# Substitutions in an antibody Fv against a Microbacteriaceae CUE domain-containing protein

The surface this Fv covers on its target, a CUE domain-containing protein from Microbacteriaceae, is a mostly helical hydrophobic patch bordered by lysines and arginines.

Target sequence: MGSTQDGSRDDNEQRSVDEVVDRLSKKFPDLDRDEIRRIVDEEHRAFDGRPVRDFVPVLVEKGAKRRIKAAAKSG

Starting design: VH: QVELVQSGAEVKKPGESLKISCKGSGYTFTDEMVGWVRQAPGKGLEWMGIIHPRYSVTRYSPSFQGQVTISADKSISTAYLQWSSLKASDTAMYYCATDEDDGNVLAYWGQGTLVTVSS VL: DIALTQPASVSGSPGQSITISCTGTSSRPGLELYVSWYQQHPGKAPKLMIYDNSKRASGVSNRFSGSKSGNTASLTISGLQAEDEADYYCSSFDIFATSHVFGGGTKLTVL

In silico complex, binder last:
Amino acid sequence: MGSTQDGSRDDNEQRSVDEVVDRLSKKFPDLDRDEIRRIVDEEHRAFDGRPVRDFVPVLVEKGAKRRIKAAAKSG
Amino acid sequence: QVELVQSGAEVKKPGESLKISCKGSGYTFTDEMVGWVRQAPGKGLEWMGIIHPRYSVTRYSPSFQGQVTISADKSISTAYLQWSSLKASDTAMYYCATDEDDGNVLAYWGQGTLVTVSS
Amino acid sequence: DIALTQPASVSGSPGQSITISCTGTSSRPGLELYVSWYQQHPGKAPKLMIYDNSKRASGVSNRFSGSKSGNTASLTISGLQAEDEADYYCSSFDIFATSHVFGGGTKLTVL
């Protein structure tokens, strides 16, 4: 019987990450939203197991934006 | 067009409180982190800490943890650096900078606020 | 976690090339060092010159270039000019600690 109070915190983090996808999709409207989601989800998973989570959505957005810009330059 | 405008120079005595400001314009304030950097006279740059206004989360350099308070008021696009009790050793130039973009760098800097603490 | 070491000063003559080193140490194995460089003239705020080891910031002359080999980053200024006389700082960001660090700074004198 897990007391899952951390589940509520995980829900807030996931909501913030979902908002990252929305913001990046607006900023890069010519890119496939599913590709943006994939990049964001990969950046998010890099923080799996990290104990301090306050900046996770911030750092995910920065990392994803960097990758999106690099891909656009290559393409 | 990103601009950070800091509050004016301060001359204070030890033990007094102080809150200096950094107002951002030309970008969406809640999109970017704001960092604070100290430079004592004739010395190098020291990173003090950072805040993200969207989430109101802060991170302090260990050297400044408990020494200052970093805050922001996103309704007026302004970040703050605050002391409850100034010391002579707080005499320095204080810069705010936006930790803008994907490079995790301090790309745009305020003009600096000189704080002089002397008896 | 990250400590950055720079020489206290370097000098060069107009028209020459100079290089400023920045050597990093990290307690975290496998952490890749990404270095940025800032120029500061007396009485002025710092200006971002180089980021991600080698990328020039917008508006920065191609006389400024950055590189990294191992844990040592380098800022190279070619065609040295009097206005390049300034203090130069390397910096890095530790993504997992969410923290910046600066090197001690290097005073460049143009003779």
């Amino acid at each position: 019987m897990g007391s899952t109070q951390d589940g509520s915190r995980d829900d807030n983090e996931q909501r913030s990450v979902d908002e990252v996808v929305d913001r990046l999709s607006k900023k890069f409207p010519d890119l496939d939203r599913d590709e943006i989601r994939r990049i964001v989800d990969e950046e998010h998973r890099a923080f799996d197991g990290r104990p301090v989570r306050d900046f996770v959505p911030v750092l995910v957005e920065k990392g994803a934006k960097r990758r999106i810009k690099a891909a656009a330059k290559s393409g | 067009q990103v601009e950070l405008v800091q509050s004016g120079a301060e001359v204070k005595k030890p033990g007094e409180s102080l809150k200096i400001s950094c107002k951002g314009s030309g970008y969406t304030f809640t999109d970017e982190m704001v960092g604070w950097v100290r430079q004592a006279p004739g010395k190098g740059l020291e990173w003090m800490g950072i805040i993200h206004p969207r989430y109101s989360v802060t991170r302090y350099s260990p050297s400044f943890q408990g020494q200052v308070t970093i805050s922001a008021d996103k309704s007026i696009s302004t970040a703050y650096l605050q002391w409850s009790s100034l010391k002579a050793s707080d005499t320095a130039m204080y810069y705010c900078a936006t930790d803008e973009d994907d490079g995790n760098v301090l790309a745009y800097w305020g003009q600096g606020t000189l704080v002089t603490v002397s008896s | 976690d990250i400590a950055l070491t720079q020489p206290a000063s370097v000098s060069g003559s107009p028209g020459q090339s100079i290089t400023i080193s920045c050597t990093g140490t990290s307690s975290r194995p496998g952490l890749e060092l990404y270095v940025s460089w800032y120029q500061q003239h007396p009485g002025k705020a710092p200006k971002l010159m180089i980021y991600d080891n080698s990328k020039r910031a917008s508006g920065v002359s191609n006389r400024f270039s950055g590189s990294k080999s191992g844990n040592t980053a380098s800022l190279t200024i070619s065609g040295l000019q009097a206005e390049d006389e300034a203090d130069y700082y390397c910096s890095s960001f530790d993504i997992f600690a969410t923290s910046h660090v600066f090197g001690g700074g290097t005073k460049l004198t143009v003779l």

All structures and binding effects here are computed, not measured. Numbering runs sequentially along each chain, without an antibody scheme. Binder residues are labelled VH or VL, and unlabelled ones belong to the target. Each round is compared with the working design, the best variant so far.

## Round 1: threonine in place of VH Gly103

VH Gly103, in CDR-H3, only grazes Arg66. With threonine, predicted binding is about the same, so glycine stays. Threonine also just grazes Arg66, and although VH Asp102 gains contact with Lys62 and a salt bridge to Lys65, neither brings a clear benefit.

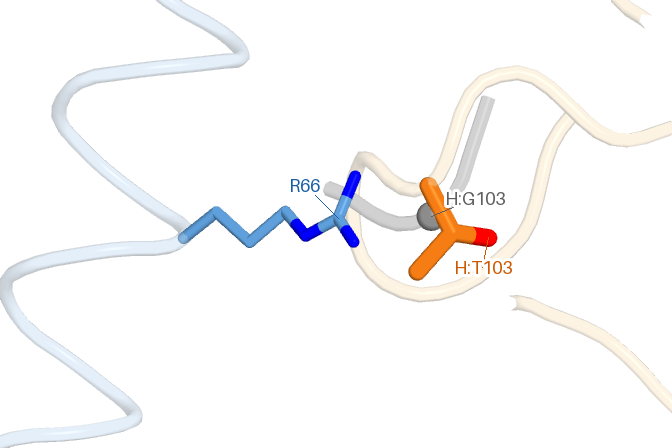
Threonine (orange) in place of VH Gly103 (gray), with the target's Arg66 (blue). Only one of the repeated predictions is pictured each time, with dashes for its possible hydrogen bonds; some don't hold up in repeat predictions, and the text doesn't count them.

## Round 2: leucine in place of VH Asp99

VH Asp99, also in CDR-H3, shares a backbone hydrogen bond with Lys62. Leucine is disfavored by the calculation and dropped. It rests against Lys62 without that bond, and surrounding contacts shift: new salt bridges form, but the one from VH Asp102 to Lys69 disappears. Leucine's bulk may unsettle the loop.

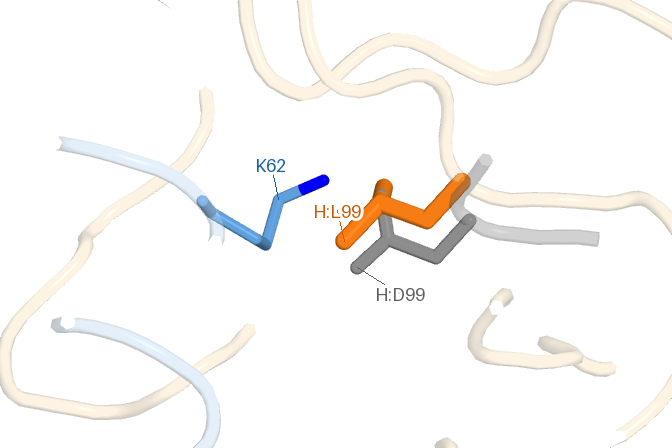
Leucine in place of VH Asp99, with Lys62.

## Round 3: aspartate in place of VH His52

VH His52, in CDR-H2, lies against Val58. Predicted binding is weaker with aspartate, so histidine remains. The new side chain touches both Phe55 and Val58, but a carboxylate probably pays to shed water among such nonpolar neighbors.

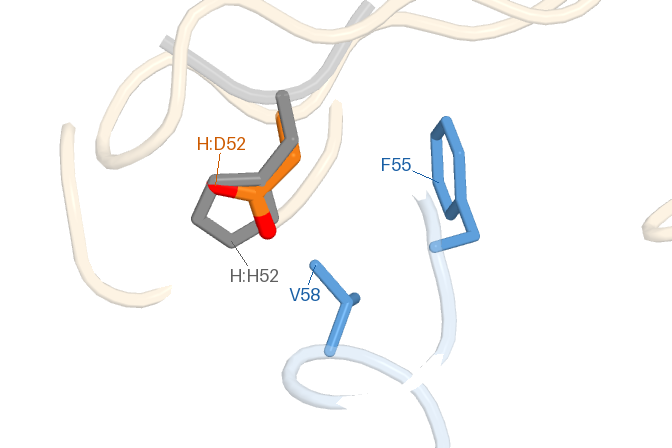
Aspartate in place of VH His52, with Phe55 and Val58.

## Round 4: aspartate in place of VL Arg28

VL Arg28, in CDR-L1, has no consistent contact with the target. Aspartate is predicted to improve binding and joins the working design. It forms a salt bridge with Arg50, while VH Arg59 picks up Val52. The gain could come from the ion pair or simply from removing a positive charge near Arg50.

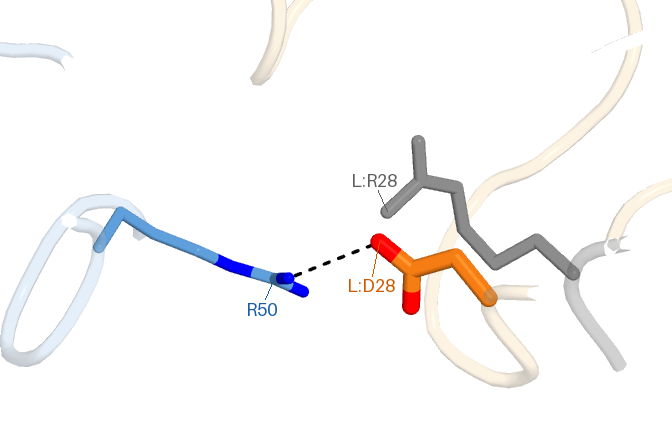
Aspartate in place of VL Arg28, with Arg50.

## Round 5: methionine in place of VL Thr98

VL Thr98, in CDR-L3, sits against Phe55. The methionine variant is predicted to bind far more weakly and is discarded. Methionine reaches Leu59 as well as Phe55, while VL Phe93 loses Leu59, suggesting that the long side chain crowds an occupied space.

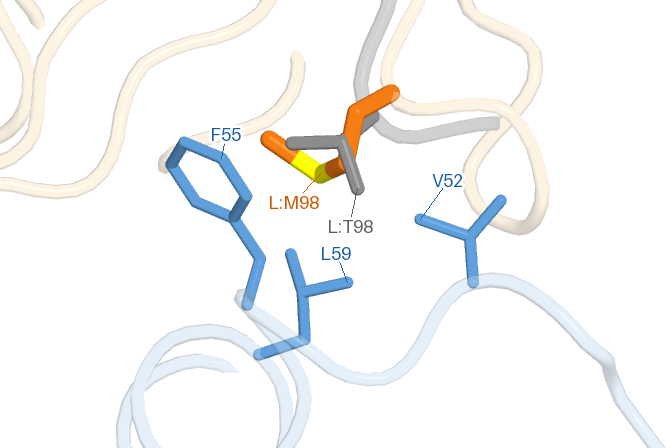
Methionine in place of VL Thr98, with Val52, Phe55 and Leu59.

## Round 6: leucine in place of VL Phe96

The ring of VL Phe96, in CDR-L3, meets Phe47 and Arg50. Leucine's predicted effect is negative, so phenylalanine stays. Leucine keeps only Arg50, and the VL Asp28 salt bridge breaks, though others form in VH. A smaller, aliphatic side chain likely cannot span both partners.

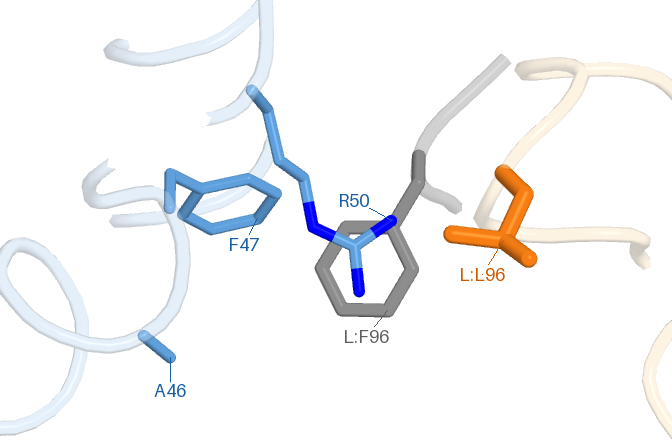
Leucine in place of VL Phe96, with Ala46, Phe47 and Arg50.

## Round 7: asparagine in place of VH Glu32, glutamine in place of VL Ala97, valine in place of VL Thr98

VH Glu32, in CDR-H1, forms a salt bridge with Lys62. In CDR-L3, VL Ala97 has no stable contact and VL Thr98 touches Phe55. The combination is favored by the calculation, and all three substitutions carry forward.

VH Asn32 gives up the bridge, VL Gln97 brushes Val52, and VL Val98 keeps Phe55. VH Asp102 also gains packing and a backbone hydrogen bond with Arg66. Valine, threonine's nonpolar look-alike, plausibly suits Phe55, but no single substitution can take the credit.

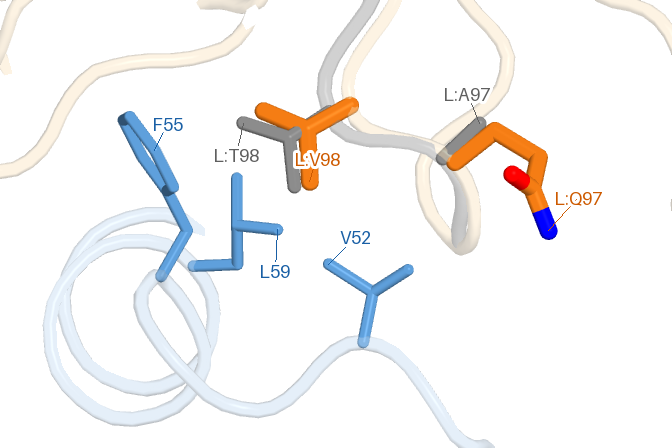
Valine in place of VL Thr98 and glutamine in place of VL Ala97, with Val52, Phe55 and Leu59.

## Round 8: valine in place of VH Ile50

VH Ile50, in CDR-H2, is another neighbor of Phe55. Valine leaves predicted binding essentially unchanged and is not adopted. It still reaches the ring, so isoleucine's extra carbon seems dispensable.

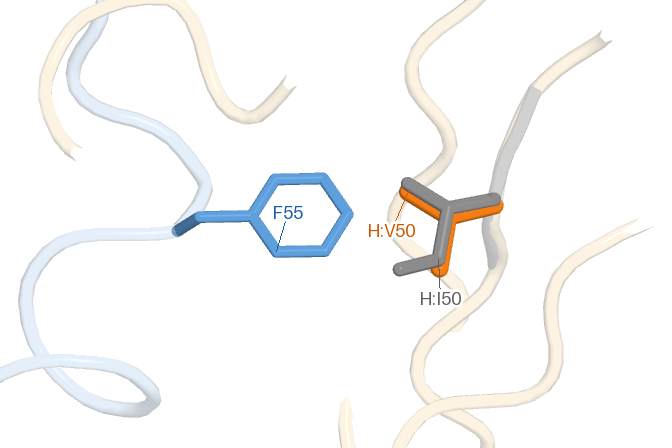
Valine in place of VH Ile50, with Phe55.

## Round 9: isoleucine in place of VH His52, leucine in place of VH Tyr55, phenylalanine in place of VL Ile95

In CDR-H2, VH His52 and VH Tyr55 both touch Val58, and the tyrosine hydrogen-bonds to Arg23. VL Ile95, in CDR-L3, contacts Phe47 and Leu59. Predicted binding is much weaker with these substitutions, and none is kept.

VH Ile52 meets Phe55 and Val58, VH Leu55 holds Val58 but loses Arg23, and VL Phe95 retains only Phe47. VH Met33 also shifts from Val58 to Leu59. Disturbed hydrophobic packing is a plausible cause, though the individual effects cannot be separated.

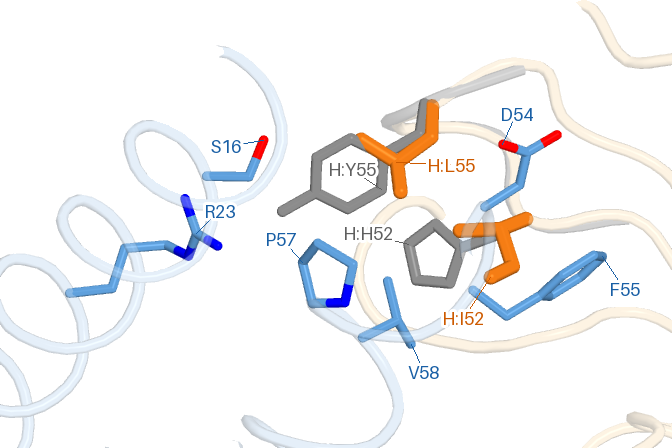
Leucine in place of VH Tyr55 and isoleucine in place of VH His52, with Ser16, Arg23, Asp54, Phe55, Pro57 and Val58.

## Round 10: threonine in place of VH Gly103

In the current working design, VH Gly103 has a backbone hydrogen bond with Lys62. The calculation again shows no real preference, and glycine remains. Threonine preserves the bond, as is reasonable for a main-chain interaction.

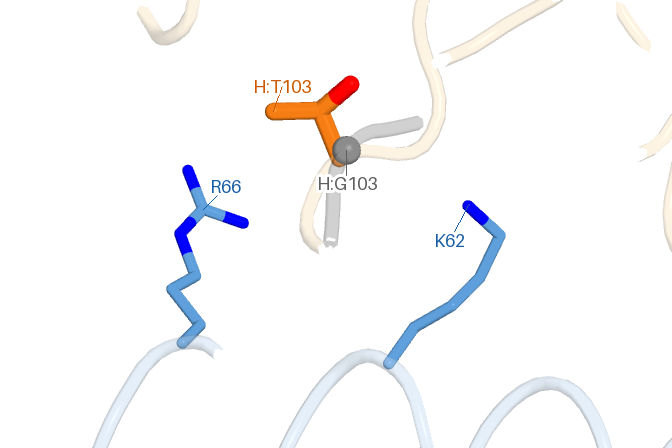
Threonine in place of VH Gly103, with Lys62 and Arg66.

## Round 11: leucine in place of VL Phe96

VL Phe96 still contacts Phe47 and Arg50, now beside VL Gln97 and VL Val98. Leucine is predicted to impair binding here too and is set aside. Phe47 contact and the VL Asp28 salt bridge vanish again, supporting the idea that the ring's reach matters.

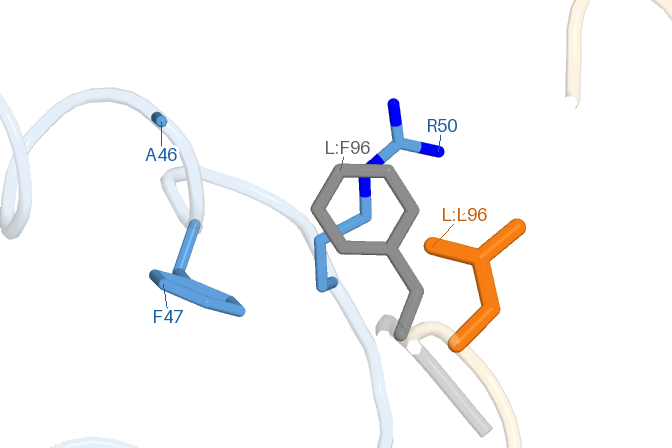
Leucine in place of VL Phe96, with Ala46, Phe47 and Arg50.

## Round 12: aspartate in place of VH Tyr55

VH Tyr55 hydrogen-bonds to Arg23 and leans on Val58. The predicted effect of aspartate is roughly neutral, so tyrosine stays. Aspartate loses the bond and scarcely reaches Val58. The contacts do not explain why this is tolerated.

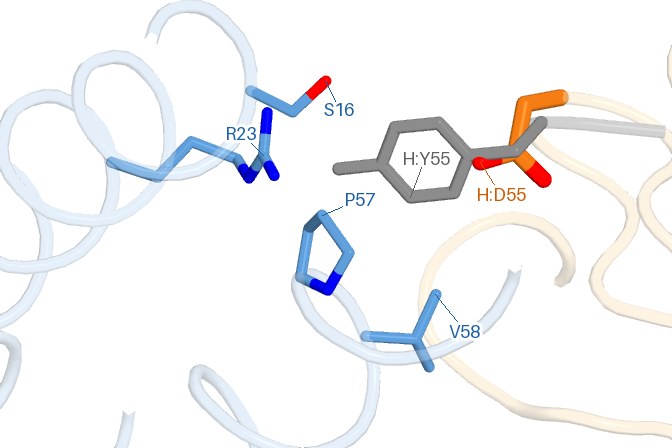
Aspartate in place of VH Tyr55, with Ser16, Arg23, Pro57 and Val58.

## Round 13: serine in place of VH His52

VH His52 still rests on Val58. The serine variant is predicted to bind more tightly and becomes the working design. Serine touches Phe55 instead, VH Met33 gains Leu59, and VH Tyr55 gains Pro57. A small, uncharged residue may let its neighbors settle closer, outweighing the approach of VH Asp31 to the like-charged Glu61.

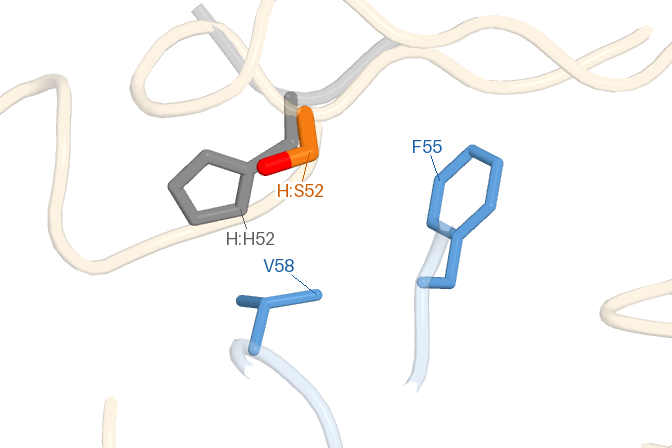
Serine in place of VH His52, with Phe55 and Val58.

## Round 14: tyrosine in place of VL Asp28

VL Asp28 holds a salt bridge with Arg50. Predicted binding hardly moves with tyrosine, and aspartate is retained. Tyrosine makes no lasting target contact, which suggests that the gain in round 4 owes more to removing arginine than to forming the bridge.

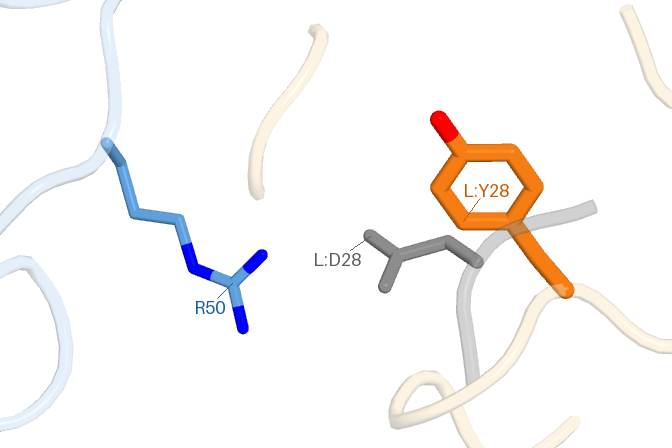
Tyrosine in place of VL Asp28, with Arg50.

## Round 15: proline in place of VH Asp99

VH Asp99 now has no persistent target contact. Proline is neither favored nor disfavored by the calculation and is left out. It skims Lys62, while VH Asp101 loses its packing against Lys65. The charge at VH position 99 appears unnecessary here, consistent with size or shape being leucine's problem.

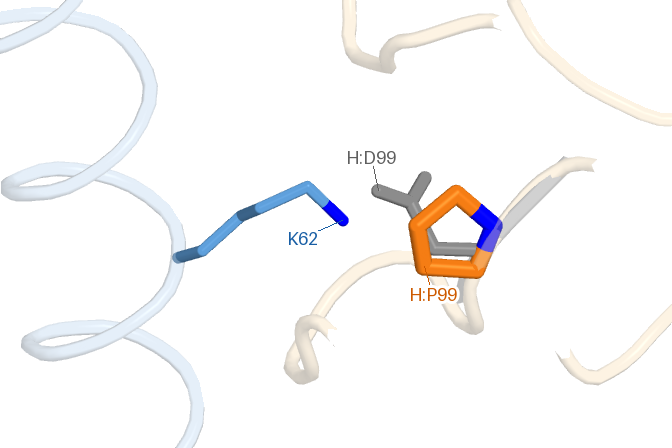
Proline in place of VH Asp99, with Lys62.

## Round 16: asparagine in place of VL Gln97

VL Gln97 makes only glancing contact with Val52. With asparagine, predicted binding is much the same, and glutamine stays. The shorter amide touches Val52 just as lightly, so its length probably matters little.

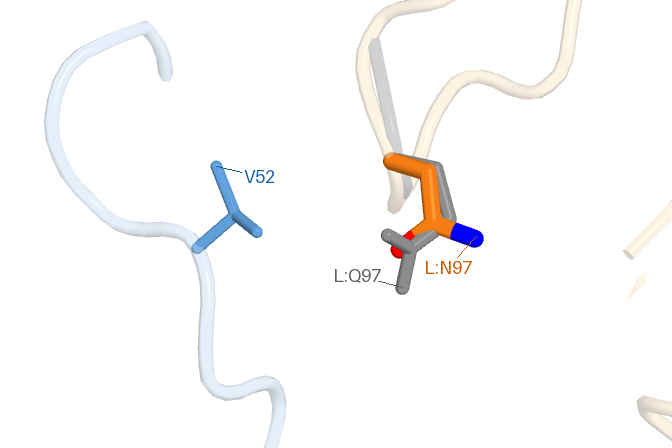
Asparagine in place of VL Gln97, with Val52.

## The final design and what this target wants

The best design overall comes from round 13: VH: QVELVQSGAEVKKPGESLKISCKGSGYTFTDNMVGWVRQAPGKGLEWMGIISPRYSVTRYSPSFQGQVTISADKSISTAYLQWSSLKASDTAMYYCATDEDDGNVLAYWGQGTLVTVSS VL: DIALTQPASVSGSPGQSITISCTGTSSDPGLELYVSWYQQHPGKAPKLMIYDNSKRASGVSNRFSGSKSGNTASLTISGLQAEDEADYYCSSFDIFQVSHVFGGGTKLTVL

It carries VH Asn32, VH Ser52, VL Asp28, VL Gln97 and VL Val98. Its predicted binding is far stronger than the starting design's, and its interface is modelled with confidence.

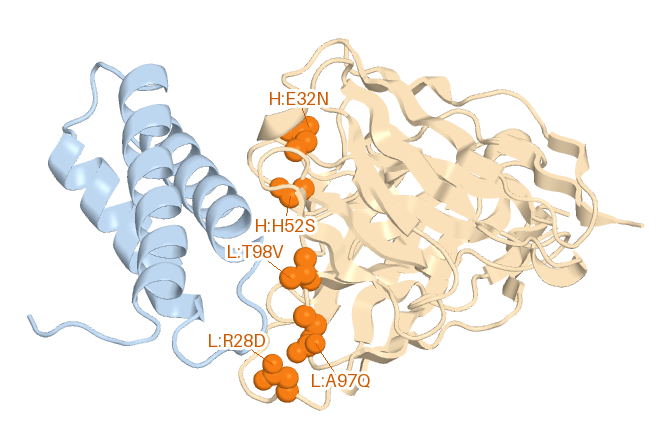
The final complex, with the target pale blue, the binder pale orange and side chains that differ from the start as orange spheres.

The predictions favor a close nonpolar fit over Phe47, Phe55, Val58 and Leu59. VH Met33, VH Ile50, VH Val57, VL Phe93 and VL Ile95 supply much of that packing. Alongside them, the preference is for an aromatic ring at VL position 96, a compact branched residue at VL position 98, and a small, uncharged one at VH position 52.

Along the basic rim, the modelled interface pairs VH Asp101 and VH Asp102 with the Lys65 and Lys69 region, while the CDR-H3 backbone holds Lys62, although neither aspartate is tested directly. Individual polar contacts are an unreliable guide, since those of VL Asp28 and VH Tyr55 can go at little predicted cost.

The predictions favor avoiding arginine at VL position 28, aspartate at VH position 52, methionine at VL position 98, and leucine at either VH position 99 or VL position 96.